Interviewer: The target is an addiction module toxin of the HicA family: MTPKLPVISGRDCVKALEKIGYKVVRQRGSHLRLKDTNGKLLPVTVPDHKELRPGLVKKILNDANLTVEELIKLL

The starting nanobody, numbered sequentially along its chain, is: QLQLVESGGGLVQAGGSLRLSCTASGSVEAMGWFRQGPGKEREFVAVIFVDDGETYYVDSVKGRFTISRDNAKNTLYLQMNSLKSEDTAVYYCAAKATDSLKKTYWGKGTRVTVSS

Every structure and outcome here is a computer prediction, not a laboratory measurement.

How does the first mutant fare, with binder edits Gly32→Val, Phe49→Ile and Asp52→Gly?

Designer: The start has no reliable placement on the target, so its contacts are unknown. The mutant is computed to be unfavorable. It is also unplaced, leaving no contacts to explain why. The start remains the reference, our best design so far.

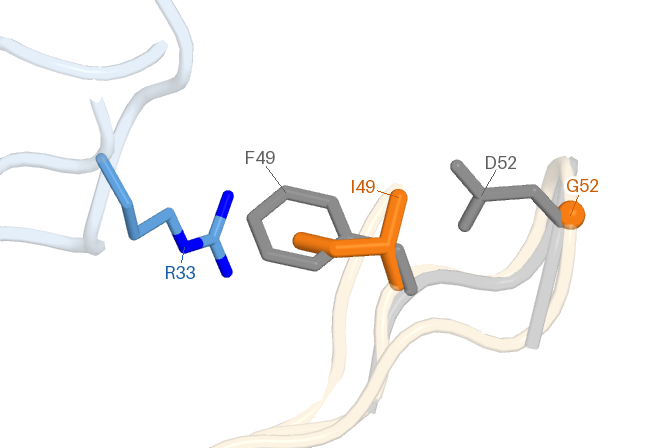
Phe49→Ile and Asp52→Gly are overlaid near target Arg33, with old side chains gray, new ones orange and target residues blue. The close-ups each come from a single predicted structure, whose polar contacts are dashed; the text goes by what most predictions agree on, which may be fewer bonds.

Interviewer: What about Glu29→Ala, Phe49→Tyr and Tyr56→Phe?

Designer: The calculation disfavors them. Again no dependable pose emerges to suggest a reason.

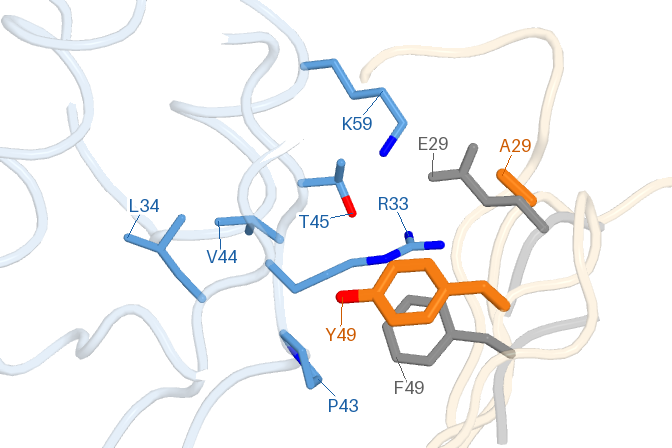
Phe49→Tyr and Glu29→Ala appear with target Arg33, Pro43 and Lys59.

Interviewer: And Ala30→Val, Lys96→Arg and Ser100→Val?

Designer: This mutant is far superior by the score and becomes the reference. Binder Arg96 forms a salt bridge with target Asp63, packs against it and Leu42, and hydrogen-bonds to the target backbone at Leu42, Pro43 and Asp63. Binder Val30 grazes target Leu42, while Val100 makes no lasting contact. Arginine's branched tip can donate several hydrogen bonds at once, making it the likeliest contributor, though the edits aren't separated.

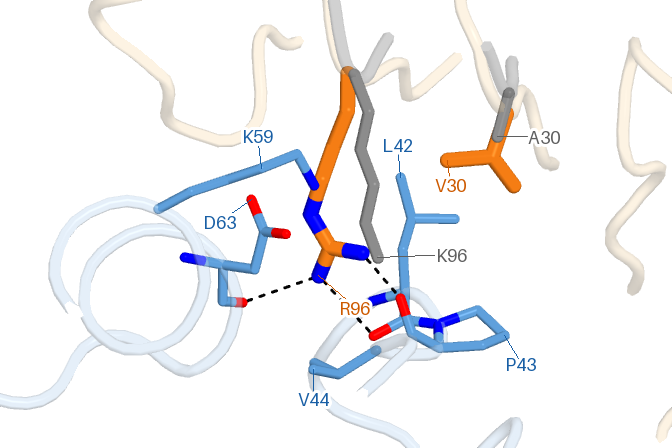
Lys96→Arg and Ala30→Val are shown with target Leu42, Pro43 and Asp63.

Interviewer: What happens with Val47→Met and Phe49→Gln?

Designer: Both original residues rest on target Pro43, and the phenylalanine also on target Arg33. The pair is computed to be strongly unfavorable. The pose becomes uncertain, perhaps because flexible side chains fit this patch less snugly.

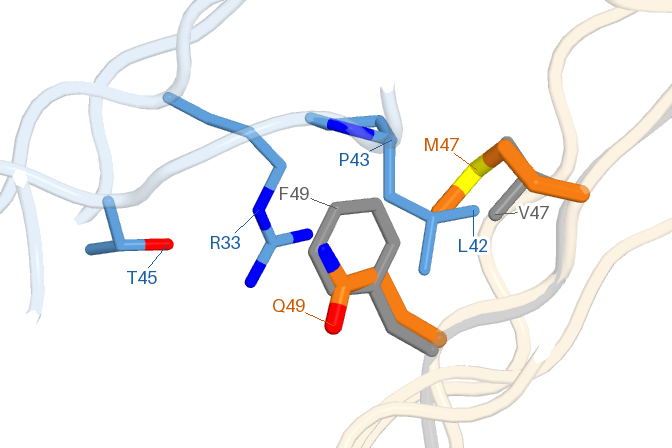
Phe49→Gln and Val47→Met appear beside target Arg33 and Pro43.

Interviewer: How about Leu101→Asp and Lys102→Ser?

Designer: The leucine has no stable contact, and the lysine brushes target Lys59 and Asp63. The calculation favors this mutant, so both edits carry forward. The aspartate still has no partner, while the serine lightly meets target Lys59, Asn62 and Asp63. A small, neutral residue may ease crowding or repulsion beside that target lysine.

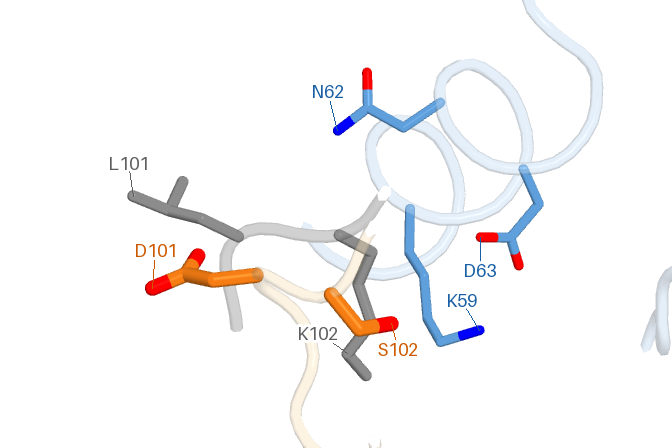
Lys102→Ser and Leu101→Asp are drawn with target Lys59, Asn62 and Asp63.

Interviewer: Then Ala94→Leu with Ser102→Arg?

Designer: The alanine sits against target Leu42, and the serine skims the target's Lys59 helix. By the score, the mutant is far inferior. It has no trustworthy pose, possibly because there is little room for the added bulk.

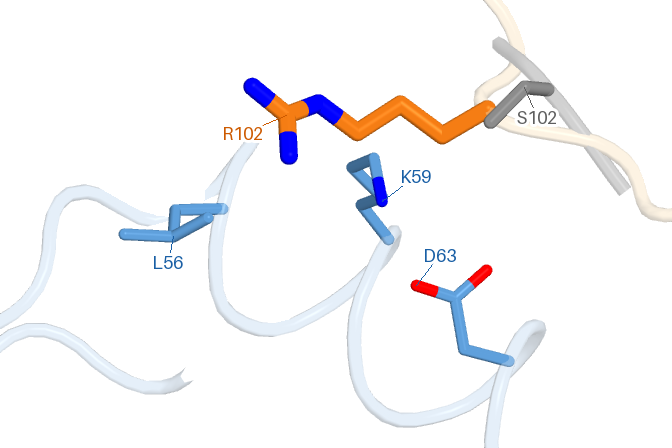
Ser102→Arg is overlaid near target Leu56, Lys59 and Asp63.

Interviewer: What do Arg96→Tyr and Asp99→Glu do?

Designer: The arginine holds target Leu42, Pro43 and Asp63, while the aspartate grazes target Lys59. These edits are heavily disfavored by the calculation. Tyrosine keeps the backbone hydrogen bonds to Leu42 and Pro43 but loses the hydrogen bond and salt bridge to Asp63, and the glutamate finds no steady partner. The missing positive charge probably matters.

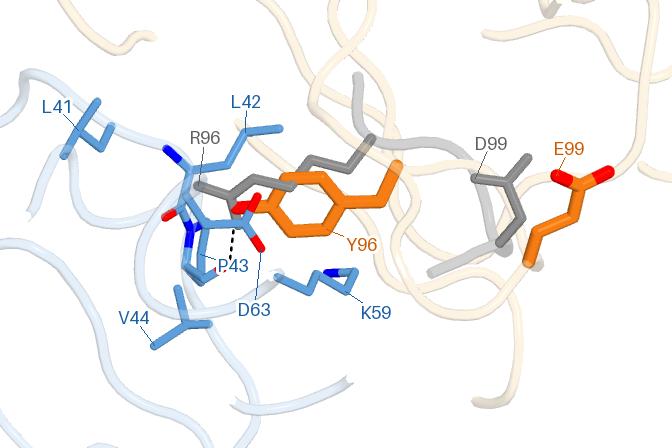
Arg96→Tyr and Asp99→Glu appear with target Leu42, Pro43, Lys59 and Asp63.

Interviewer: And Val47→Ser, Glu54→Trp and Ala94→Trp?

Designer: On the target, the valine touches Pro43, the glutamate pairs with Arg26 and Arg33, and the alanine meets Leu42. The result is computed to be very unfavorable. Binder Trp54 lies against target Val25, Arg26 and Arg33, and Trp94 against target Leu42 and Pro43. However, binder Ser47 and Phe49 lose target Pro43, and binder Phe34 loses target Leu41. The new packing seems to displace the old.

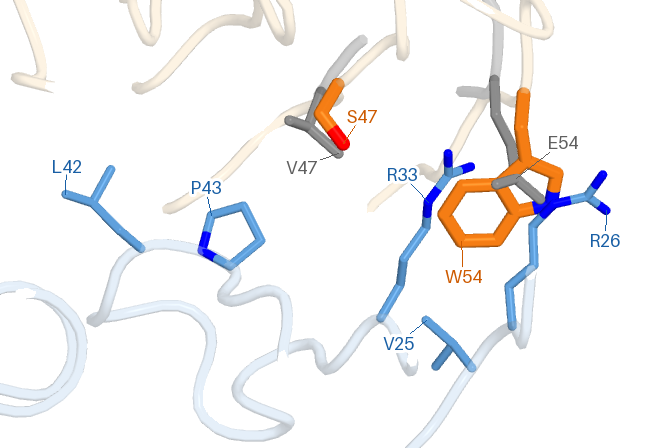
Glu54→Trp and Val47→Ser are shown with target Val25, Arg26, Arg33 and Pro43.

Interviewer: What of Glu29→Asp, Val47→Phe and Ala95→Val?

Designer: The glutamate forms a salt bridge with target Lys59, the valine meets target Pro43, and the alanine grazes target Leu42. This mutant is inferior by the score. Binder Phe47 adds target Lys35 and Val95 changes little, but the shorter Asp29 loses its salt bridge, and binder Arg96 loses its hydrogen bond to target Leu42. Those polar losses may outweigh the extra packing.

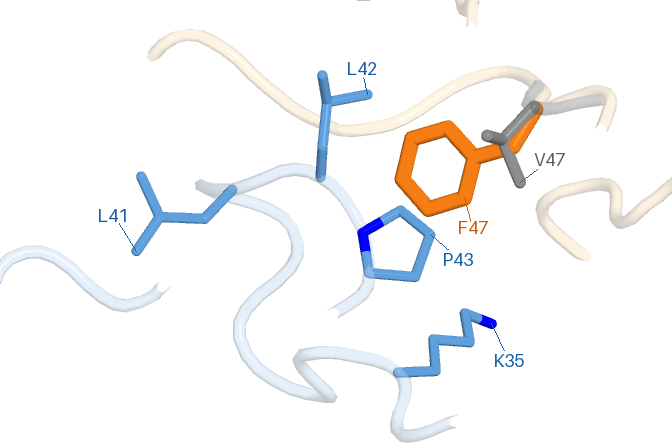
Val47→Phe appears among target Lys35, Leu42 and Pro43.

Interviewer: How do Asp52→Glu, Ala95→Arg and Asp99→Gly compare?

Designer: Binder Asp52 bridges target Arg28 and Arg33, while the others just reach target Leu42 and Lys59, respectively. The calculation disfavors the combination. The light contacts persist, and Glu52 pairs with target Arg26 and Arg28 instead. That shift might be costly, but the contacts give no clear explanation.

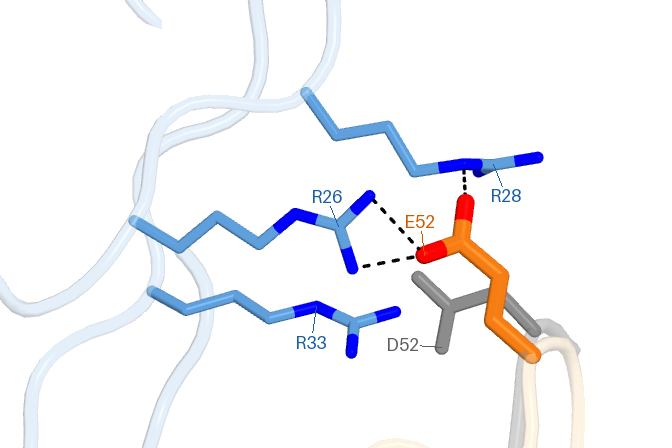
Asp52→Glu is drawn with target Arg26, Arg28 and Arg33.

Interviewer: And Val50→Thr, Ala97→Thr and Val100→Ser?

Designer: Only Val100 touches the target, faintly, at Lys59. The score is essentially unchanged, and the reference stays. None of the new residues makes a lasting contact, which probably explains the tolerance.

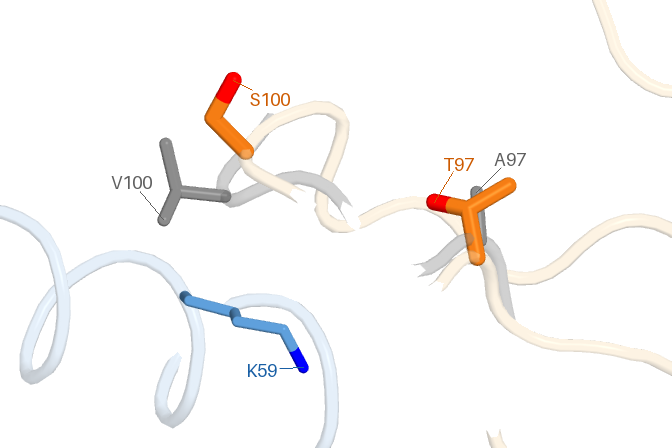
Val100→Ser and Ala97→Thr appear with target Lys59.

Interviewer: What about Glu29→Arg, Asp52→Glu and Ser102→His?

Designer: Binder Glu29 pairs with target Lys59 but lies near the like-charged target Asp63. The aspartate bridges target Arg28 and Arg33, and the serine skims the helix. The mutant is computed to be highly unfavorable. Binder Arg29 now pairs with Asp63 but faces positive Lys59, which the histidine also presses against. Binder Glu52 keeps both bridges, so repulsion or crowding at the helix is plausible.

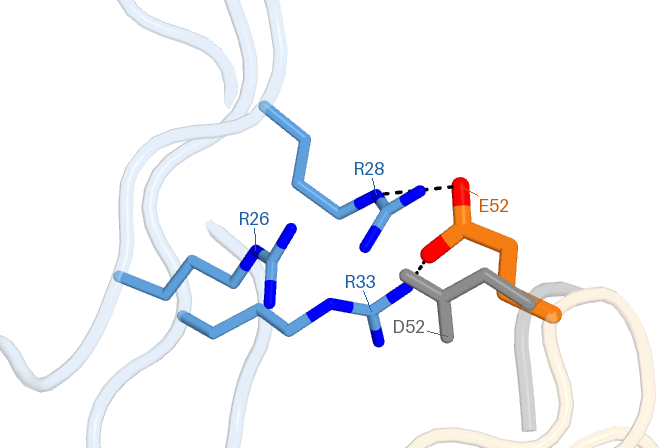
Asp52→Glu is shown beside target Arg26, Arg28 and Arg33.

Interviewer: Suppose the edits are Asp52→Gly, Glu54→Asp and Arg96→Gln?

Designer: The two acids engage target Arg26, Arg28 and Arg33, and the arginine grips target Leu42, Pro43 and Asp63. The calculation strongly disfavors this set. Binder Asp54 reaches all three target arginines, but glycine forms no salt bridges, and glutamine loses the one to Asp63, hydrogen-bonding only to Pro43. Two charged anchors probably weaken together.

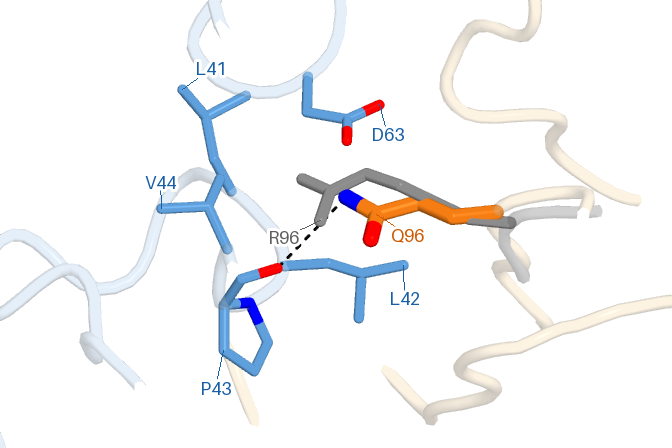
Arg96→Gln appears with target Leu42, Pro43 and Asp63.

Interviewer: And Glu54→Asp with Phe49→Ile?

Designer: The glutamate pairs with target Arg26 and Arg33, and the phenylalanine covers target Arg33 and Pro43. The mutant scores about level, so the reference stands. Isoleucine preserves that packing, suggesting a ring isn't essential. The aspartate adds a bridge to target Arg28, perhaps offset by binder Asp51 losing its bridge to target Arg33.

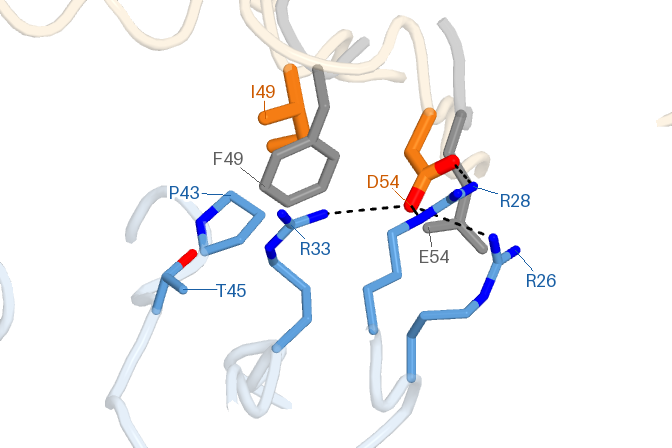
Glu54→Asp and Phe49→Ile are drawn with target Arg26, Arg28, Arg33 and Pro43.

Interviewer: What follows from Asp52→Glu, Ser102→Glu and Thr104→Phe?

Designer: The aspartate bridges target Arg28 and Arg33, the serine borders the helix, and the threonine grazes target Leu42. The mutant is far inferior by the score and cannot be placed reliably. All three side chains grow, so crowding is possible, but no culprit is isolated.

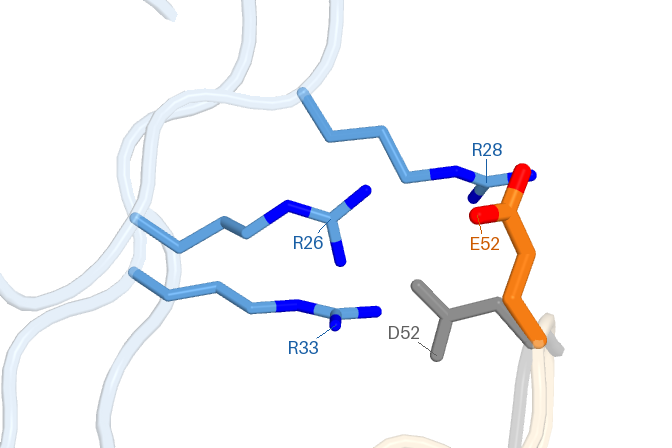
Asp52→Glu is overlaid near target Arg26, Arg28 and Arg33.

Interviewer: How about Glu29→Gln, Arg96→Lys and Ser102→Tyr?

Designer: The glutamate and arginine pair with target Lys59 and Asp63, respectively, and the serine brushes both. This is computed to be unfavorable. Glutamine loses Lys59, while tyrosine packs against it. Binder Lys96 keeps the salt bridge but hydrogen-bonds to the target backbone only at Pro43, suggesting that charge alone doesn't replace arginine.

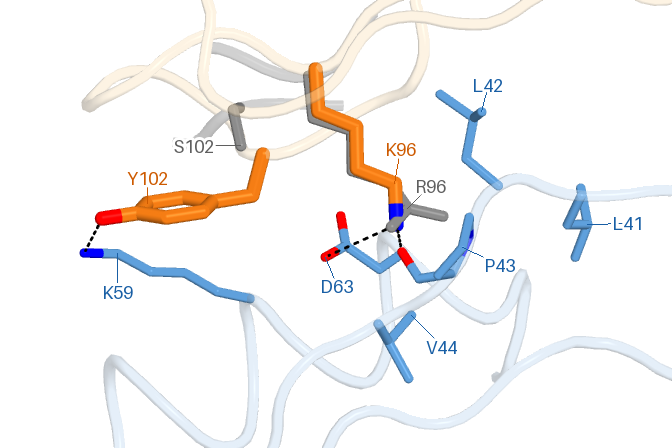
Arg96→Lys and Ser102→Tyr appear with target Pro43, Lys59 and Asp63.

Interviewer: And Val28→Thr, Thr98→Gly and Val100→Ser?

Designer: Their only contact is Val100 brushing target Lys59. The calculation is indifferent, and the reference is kept. The replacements have no steady contacts, so these positions appear peripheral.

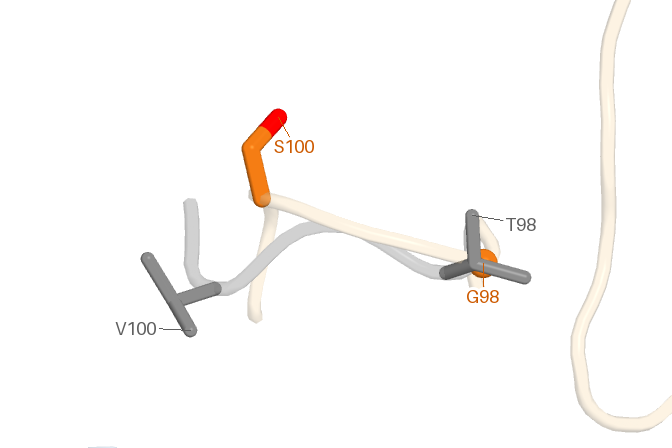
Val100→Ser and Thr98→Gly are overlaid, with no target residue close enough to draw.

Interviewer: What about Val28→Thr, Glu54→Tyr and Asp99→Thr?

Designer: The valine has no stable partner, the glutamate bridges target Arg26 and Arg33, and the aspartate grazes target Lys59. The calculation favors this mutant, which becomes the reference. Neither threonine makes steady contact. Binder Tyr54 gives up the salt bridges but still packs against target Arg26 and hydrogen-bonds to the backbone of target Val25. Binder Val30 and Tyr56 gain packing on target Pro43, and Tyr56 gains target Lys35 as binder Phe44 loses it. The hydrogen bond, which tryptophan doesn't make here, may help along with the repacking, though no edit is isolated.

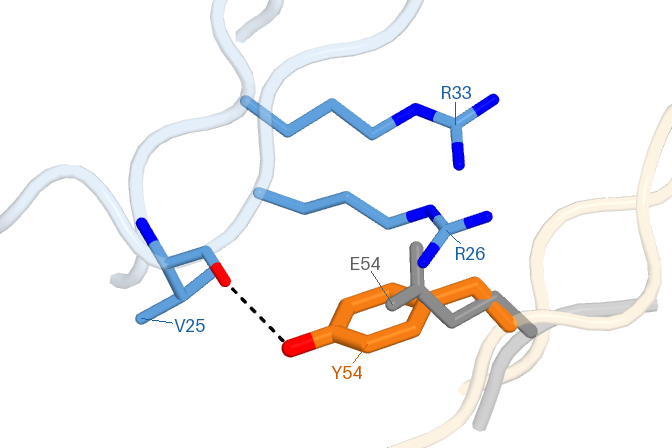
Glu54→Tyr is shown with target Val25, Arg26 and Arg33.

Interviewer: Which design is best overall?

Designer: That one, far superior to the start by the score and with a confidently predicted interface. It carries Val28→Thr, Ala30→Val, Glu54→Tyr, Lys96→Arg, Asp99→Thr, Ser100→Val, Leu101→Asp and Lys102→Ser.

Its sequence is: QLQLVESGGGLVQAGGSLRLSCTASGSTEVMGWFRQGPGKEREFVAVIFVDDGYTYYVDSVKGRFTISRDNAKNTLYLQMNSLKSEDTAVYYCAARATTVDSKTYWGKGTRVTVSS

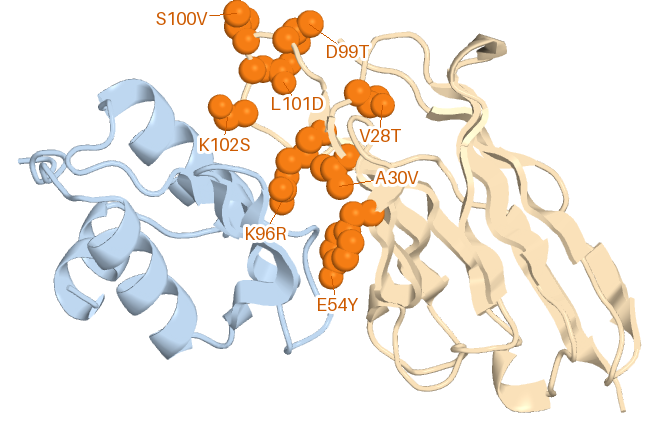
The whole complex shows the target in pale blue and the binder in pale orange, with side chains changed from the start as orange spheres.

Interviewer: So what does this target want from a binder?

Designer: The predictions favor arginine at binder position 96, joining target Asp63 to the backbone of Leu42 and Pro43. They favor acids facing the target's positive residues: binder Asp51 and Asp52 at the arginine cluster, Glu29 at target Lys59, and Glu41 and Glu43 at target Lys40.

The target's Leu41 to Pro43 loop suits nonpolar packing from binder Val30, Phe34, Val47, Ala94 and Phe49, where isoleucine also seems tolerated. Binder Tyr54 and Tyr56 engage the target strand around Val25, and binder Phe44 makes a backbone hydrogen bond with target Gly39.

The calculation disfavors mutants that replace binder Arg96, Asp52, Glu29 or Val47, or that enlarge Ala94 or Ser102. Because those edits come in combinations, each individual preference remains an inference.